Researcher: What is the target, and where does the binder sit?

Modeller: It is the archaeal hydrogenase assembly protein HypC. The site spans a helix, several strands and nearby loops, including the N-terminus. All structures and binding effects discussed here are computed, not measured.

Researcher: The target sequence is: MCLAVPGRIARIDKDLATVDYGREQRVARILEGDFRPGDYCVVQGGIVALKVRKDEAEESLRLYQQAIGE

The starting design, an 86-residue minibinder, is: SSFIRFFVRIYVRIFKKYSRSTIKLILRNLKRDDPDDFHKIKEFLKHYIEEAKKNGEEEEEEDDDEEEAVEILEEILEIAEEVAAE

Predicted starting complex, target first:
């Protein structure tokens, strides 16, 4: 399901980010880096692993949705 | 395809950012929490590396960036196999 599909950070409380995927939200831990609400990111294994650009995130979601036929 | 290349770029960037032990932690979390995704990632890495080597004819694949990406993905796959064997 979440094979590196980006989400958007809705809020951060210390080192825990709530990441929004539209139909659900998941909590992930930030180990390092400067993340802020509104940033797009990739979560892997419960870790906010990377910040991605908005245009990359939007295109990735579009391509992912085409790939799964929704 | 474009989504596959995005996924590869993400994994390469993660590997370059984090230590081996942190990469192993991420993979252990995936195995524990989402074993179907863990399996899919392993199979994806195997398939992508195999295809990249077949399509890496000298004419098409002279760029060092693609060779480096494959080497990194091979290392990630090695770590994933270690995690799978636990």

How do they meet?

Modeller: The binder's first helix runs from target L63 and Y64 across to target Q44, A49 and L50. Its second helix covers target Q44, G45 and I47, and its third meets target L3. Each variant is built on and compared with the best design so far, the template.

Researcher: How does R13L/L30S alter the interaction with the target?

Modeller: The predicted interaction is diminished. In the first helix, leucine 13 keeps arginine's contact with target L50 but cannot hydrogen-bond to the target's K51 backbone. In the second, serine 30 trades contact with target G45 for a hydrogen bond to target Q44. Either substitution could be responsible.

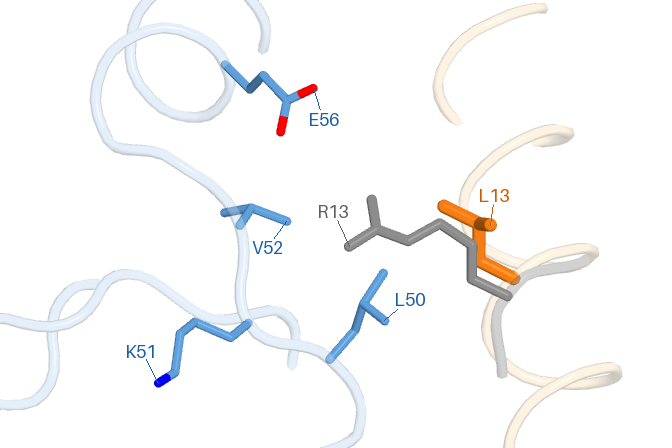
R13L near target L50, K51 and E56, with the old side chain gray, the new one orange and target residues blue. Here and below, any dashes link polar atoms that lie close in one sampled model; the discussion ignores those that don't recur across predictions.

Researcher: True or false: Y18K/I26F would favor binding.

Modeller: False; it is predicted to disfavor binding strongly. In the template, loop residue Y18 lies against target E32 and A49 and hydrogen-bonds to the latter's backbone, while binder I26 rests on target Q44 and I47. The variant cannot be placed reliably, so its new contacts are unknown.

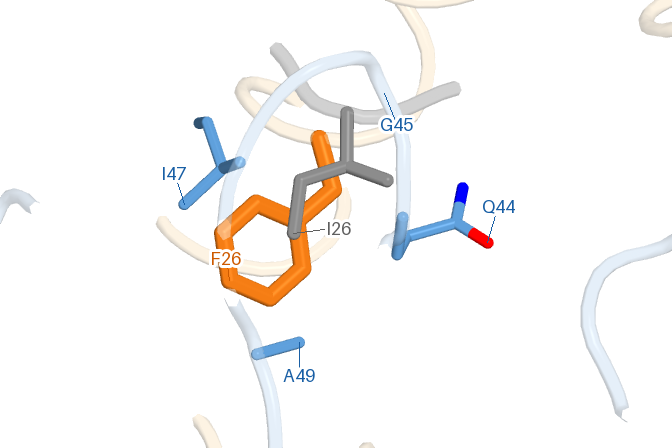
I26F beside target Q44, G45 and I47.

Researcher: Briefly, how does I14Y/T22M change binding?

Modeller: It severely erodes predicted binding. Binder I14 sits against target A49 and L50, while T22, in the second helix, only grazes target L31. Tyrosine may be too bulky at position 14, but without a dependable model of this complex, that is conjecture.

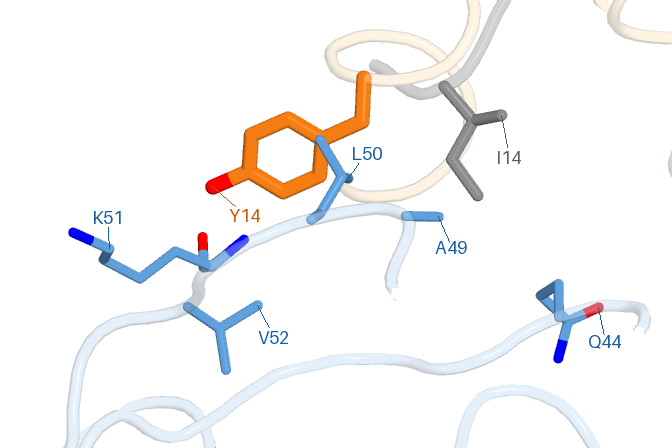
I14Y, laid onto the earlier design's pose, with target Q44, A49 and L50.

Researcher: I need a binder at least as good as the template. Does I26S/D37Y clear that bar?

Modeller: No, it is predicted to fall far short. Serine removes most of the hydrocarbon that meets target Q44 and I47, and tyrosine puts a large ring where the third helix meets target L3. No trustworthy arrangement emerges to show which matters.

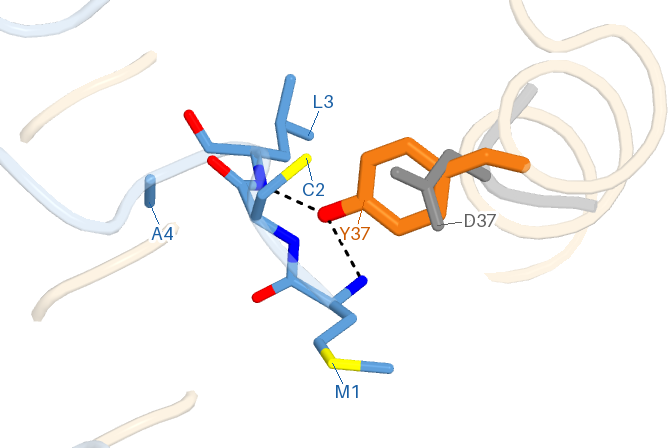
D37Y alongside target M1, C2, L3 and A4.

Researcher: What does S2V/L30F do to the interaction?

Modeller: The computed interaction is greatly diminished. Valine 2 loses serine's contact with target L63, and phenylalanine 30 meets target L3 instead of G45. Despite some new contacts elsewhere, binder R13 and K17 lose their hydrogen bonds to the target backbone, suggesting that the first helix shifts.

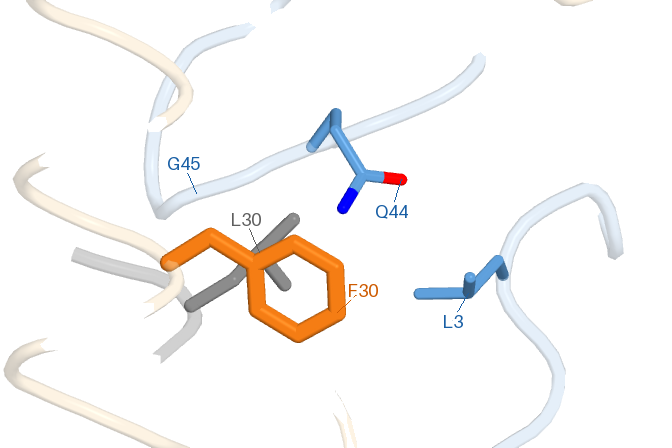
L30F with target L3, Q44 and G45.

Researcher: True or false: Y11N/D34S would improve on the template.

Modeller: False; binding is expected to weaken. Y11, in the first helix, hydrogen-bonds to target Q44, whereas asparagine only brushes it, probably being too short. Serine at loop position 34 gives up a faint contact with target R26, and binder D37 loses touch with target L3.

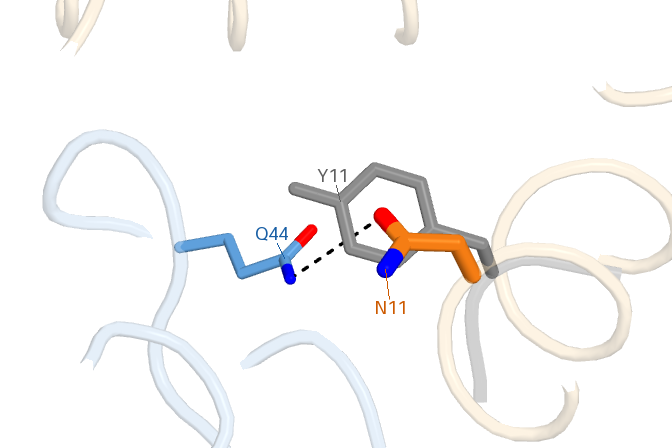
Y11N next to target Q44.

Researcher: What is the effect of N29H/D34Q?

Modeller: It erodes modelled binding. Histidine 29, in the second helix, stays against target G45 but loses asparagine's hydrogen bond to that backbone. Glutamine 34 only skims target M1 and R26. Binder K17 also loses its bond to the target's A49 backbone, so missing hydrogen bonds may explain the decline.

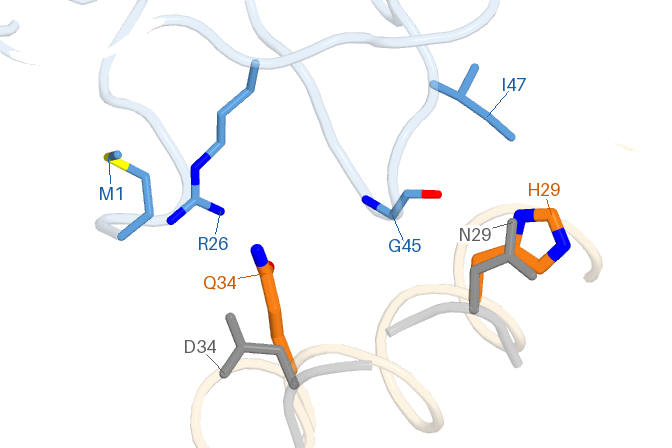
N29H and D34Q among target M1, R26, G45 and I47.

Researcher: Does Y11Q/D34Q at least match the template?

Modeller: Yes, and it surpasses it in the predictions, becoming the new template. Glutamine 11 keeps the hydrogen bond to target Q44 without the ring's packing, which suggests that polar reach matters more than bulk here. Glutamine 34 lightly touches target R26 and G45. Neither substitution can be credited alone.

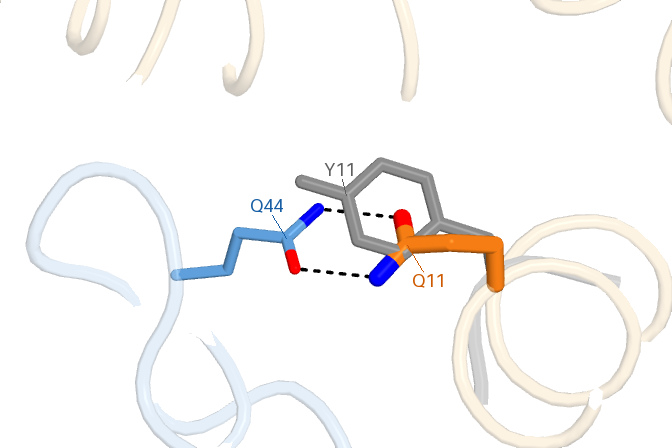
Y11Q next to target Q44.

Researcher: How does R13M/K17E alter the interaction?

Modeller: It is predicted to be sharply diminished. Methionine 13 still meets target L50, but loses the bond to the target's K51 backbone and the salt bridge that arginine makes with target E56 in this template. Glutamate 17 cannot replace lysine as a donor to the target's A49 backbone. This stretch appears to suit long, positive side chains.

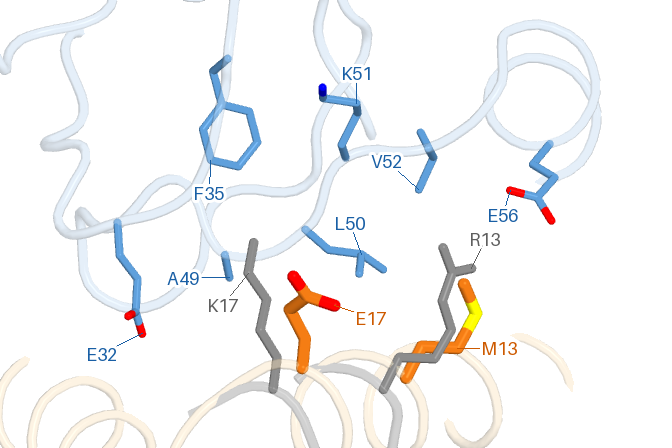
R13M and K17E with target E32, A49, L50, K51 and E56.

Researcher: True or false: S21K/Q34E would favor binding.

Modeller: False; predicted binding is about the same, and the template stays. Position 21, in the second helix, makes no lasting target contact either way. Glutamate 34 gains a salt bridge with target R26, perhaps worth little because water competes for charges at an interface's edge.

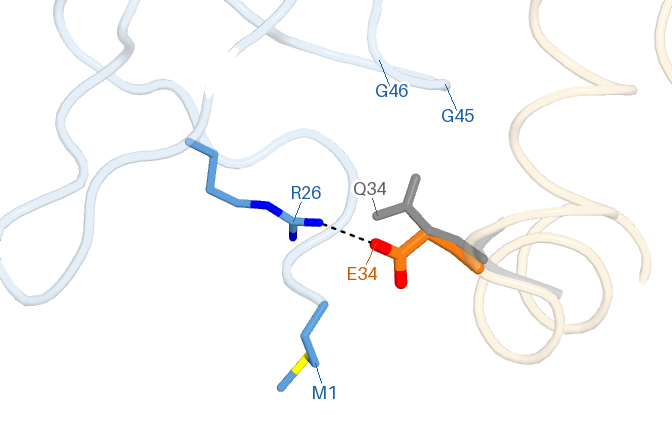
Q34E near target M1, R26 and G45.

Researcher: Briefly, how does S2V/R13W change binding?

Modeller: It is expected to erode binding badly. Binder S2 has only a glancing contact with target L63, whereas R13 engages target L50, K51 and E56. Tryptophan cannot supply arginine's charge, but the variant's placement is uncertain, and S2V may contribute too.

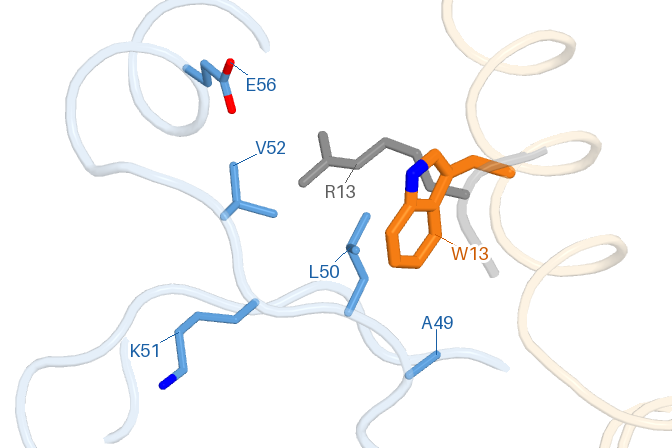
R13W beside target L50, K51 and E56.

Researcher: Is Q34A/K40V at least as good as the template?

Modeller: Yes, it roughly matches it in predicted binding, without replacing it. Alanine 34 drops faint contacts with target R26 and G45. In the third helix, valine 40 only grazes target M1, which lysine rests against. These contacts seem dispensable.

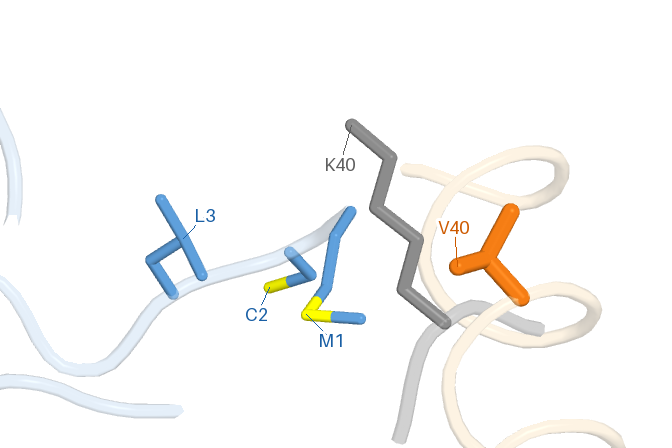
K40V with target M1, C2 and L3.

Researcher: What does F3L/D37N do to the interaction?

Modeller: It leaves the modelled interaction essentially unaltered and is not kept. Leucine at binder position 3 covers target L63 and Y64 as phenylalanine does, so a ring seems optional. Asparagine 37 loosens contact with target L3, while binder L30 gains contact there.

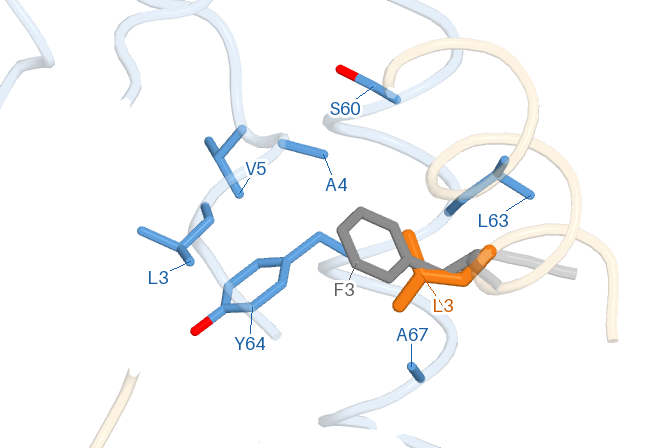
F3L near target L63, Y64 and A67.

Researcher: True or false: F6L/I26L would strengthen binding.

Modeller: False; the prediction is weaker binding. Leucine 6, in the first helix, keeps contact with target S60 and adds L63. Leucine 26 keeps target I47 but loses Q44, and binder L30 leaves target G45. Isoleucine's branching may fit better at position 26, though that substitution is not isolated.

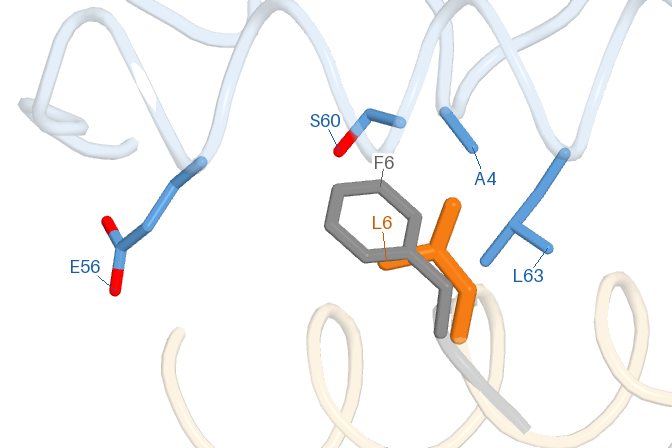
F6L alongside target S60 and L63.

Researcher: In short, how does F6T/Y18F affect binding?

Modeller: It leaves predicted binding about as is, so the template stands. Threonine 6 only brushes target S60 and L63. Phenylalanine 18 still lies against target E32 and A49 but lacks tyrosine's hydrogen bonds to the target backbone at V48 and A49. The ring may matter more than its hydroxyl.

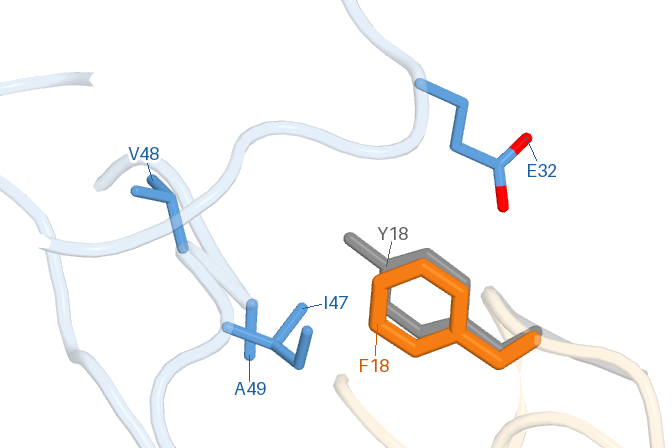
Y18F with target E32, V48 and A49.

Researcher: Does Q11M/L30F clear the bar set by the template?

Modeller: No, its computed binding falls far short. Methionine 11 loses the hydrogen bond to target Q44 and makes no stable contact instead. Phenylalanine 30 keeps target G45 and adds Q44. The lost bond and the extra bulk are both plausible causes, consistent with the earlier variants containing Y11N or L30F.

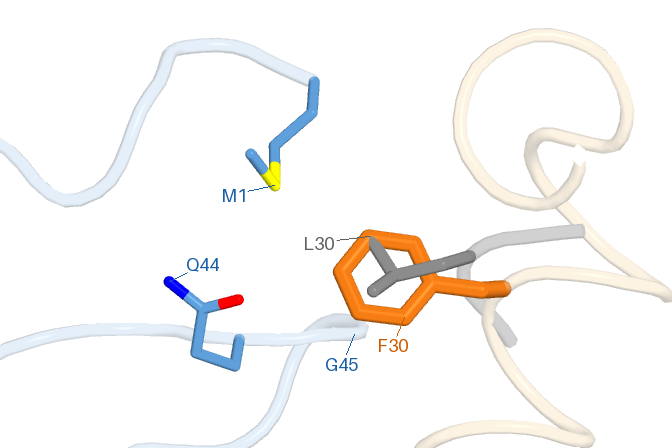
L30F near target M1, Q44 and G45.

Researcher: How does F6H/F15Y alter the interaction?

Modeller: The predicted interaction is enhanced, and this becomes the template. Histidine 6 keeps a ring against target S60, adds a hydrogen bond to it and reaches target L63. A polar ring plausibly suits that serine, though position 15, which makes no persistent target contact, could help indirectly. Binder R13 loses its bond to the target's K51 backbone, so that bond appears inessential.

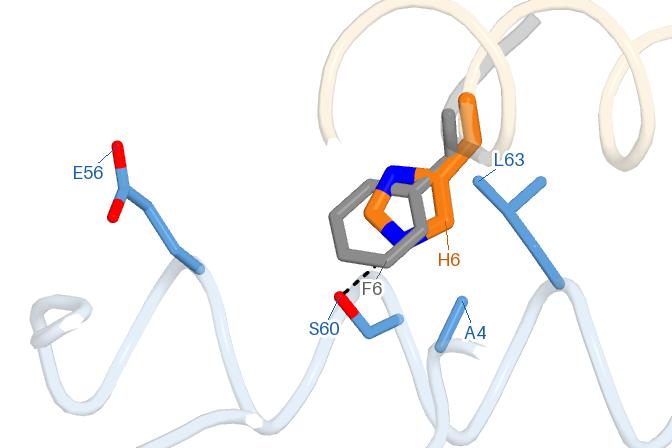
F6H beside target S60 and L63.

Researcher: True or false: K40M/I41T would favor binding.

Modeller: True, according to the predictions, and both substitutions join the template. Methionine 40 lightly touches target L3, where lysine has no regular contact in the preceding template. Threonine 41 touches that leucine less than isoleucine does, and binder F44 now settles against it. The third helix may sit more comfortably, but the contacts do not clearly explain the gain.

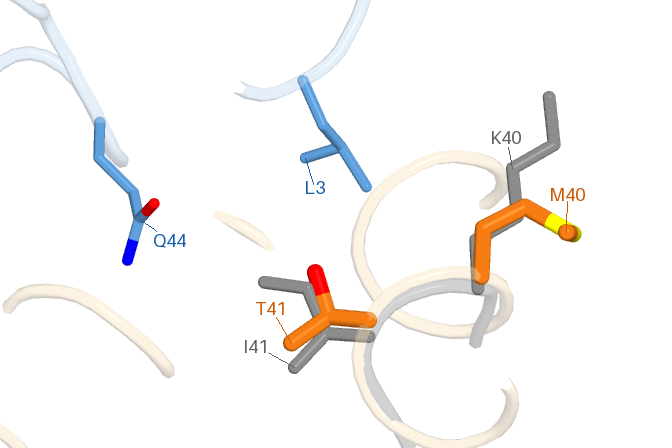
I41T and K40M with target L3 and Q44.

Researcher: Briefly, how does I14M/I26N change binding?

Modeller: It greatly erodes predicted binding. Methionine 14 extends from target A49 to Q44 and L50. Asparagine 26 stays against target Q44 and I47 and hydrogen-bonds to the former's side chain and backbone. These added contacts do not explain the loss, although burying a polar amide may cost more than its bonds repay.

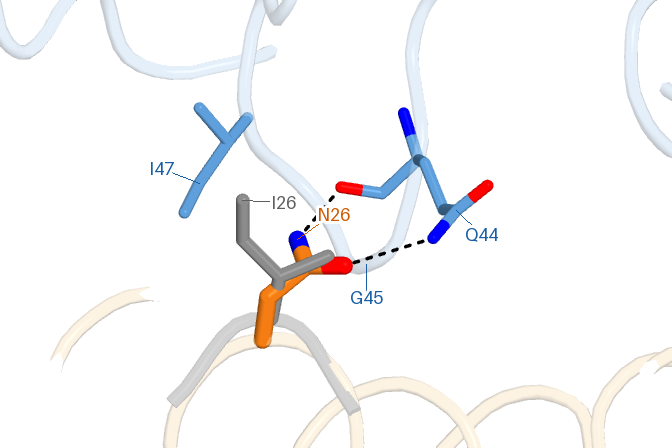
I26N among target Q44, G45 and I47.

Researcher: Which design is best overall?

Modeller: The one carrying F6H/Y11Q/F15Y/D34Q/K40M/I41T, predicted to bind far better than the start. Its sequence is: SSFIRHFVRIQVRIYKKYSRSTIKLILRNLKRDQPDDFHMTKEFLKHYIEEAKKNGEEEEEEDDDEEEAVEILEEILEIAEEVAAE

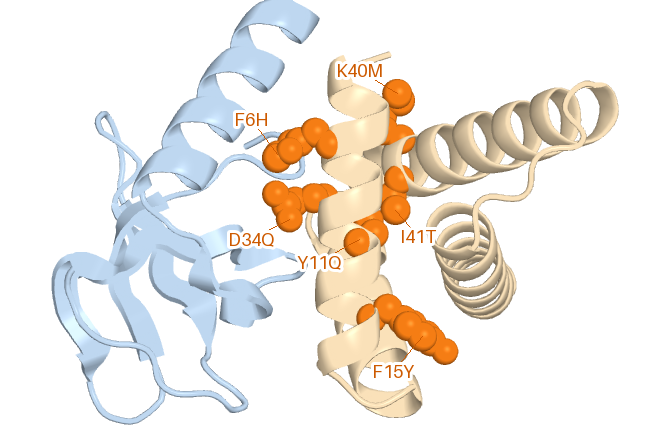
The whole final complex, with the target pale blue, the binder pale orange and side chains that differ from the start as orange spheres.

Researcher: What does this target want from a binder?

Modeller: The substitutions come in pairs, so individual preferences are inferences. Along the binder's first helix, the predictions favor a hydrophobic residue at position 3 against target L63 and Y64, and isoleucines at 10 and 14 against target L50 and A49. Polar partners lie among them: histidine 6 for target S60, glutamine 11 for target Q44, arginine 13 for target E56 and lysine 17 for the target's A49 backbone.

Beyond that helix, they favor an aromatic ring at binder position 18, isoleucine 26 against target Q44 and I47, and asparagine 29 and leucine 30 at target G45. Binder F7, D37 and F44 surround target L3, with methionine 40 and threonine 41 nearby. Binder positions 21 and 34 look tolerant.

The predictions argue against removing the positive charges at binder positions 13 and 17, losing the hydrogen bond from 11, or replacing I14, I26 or L30 with the alternatives discussed. Extra contacts alone do not ensure better predicted binding.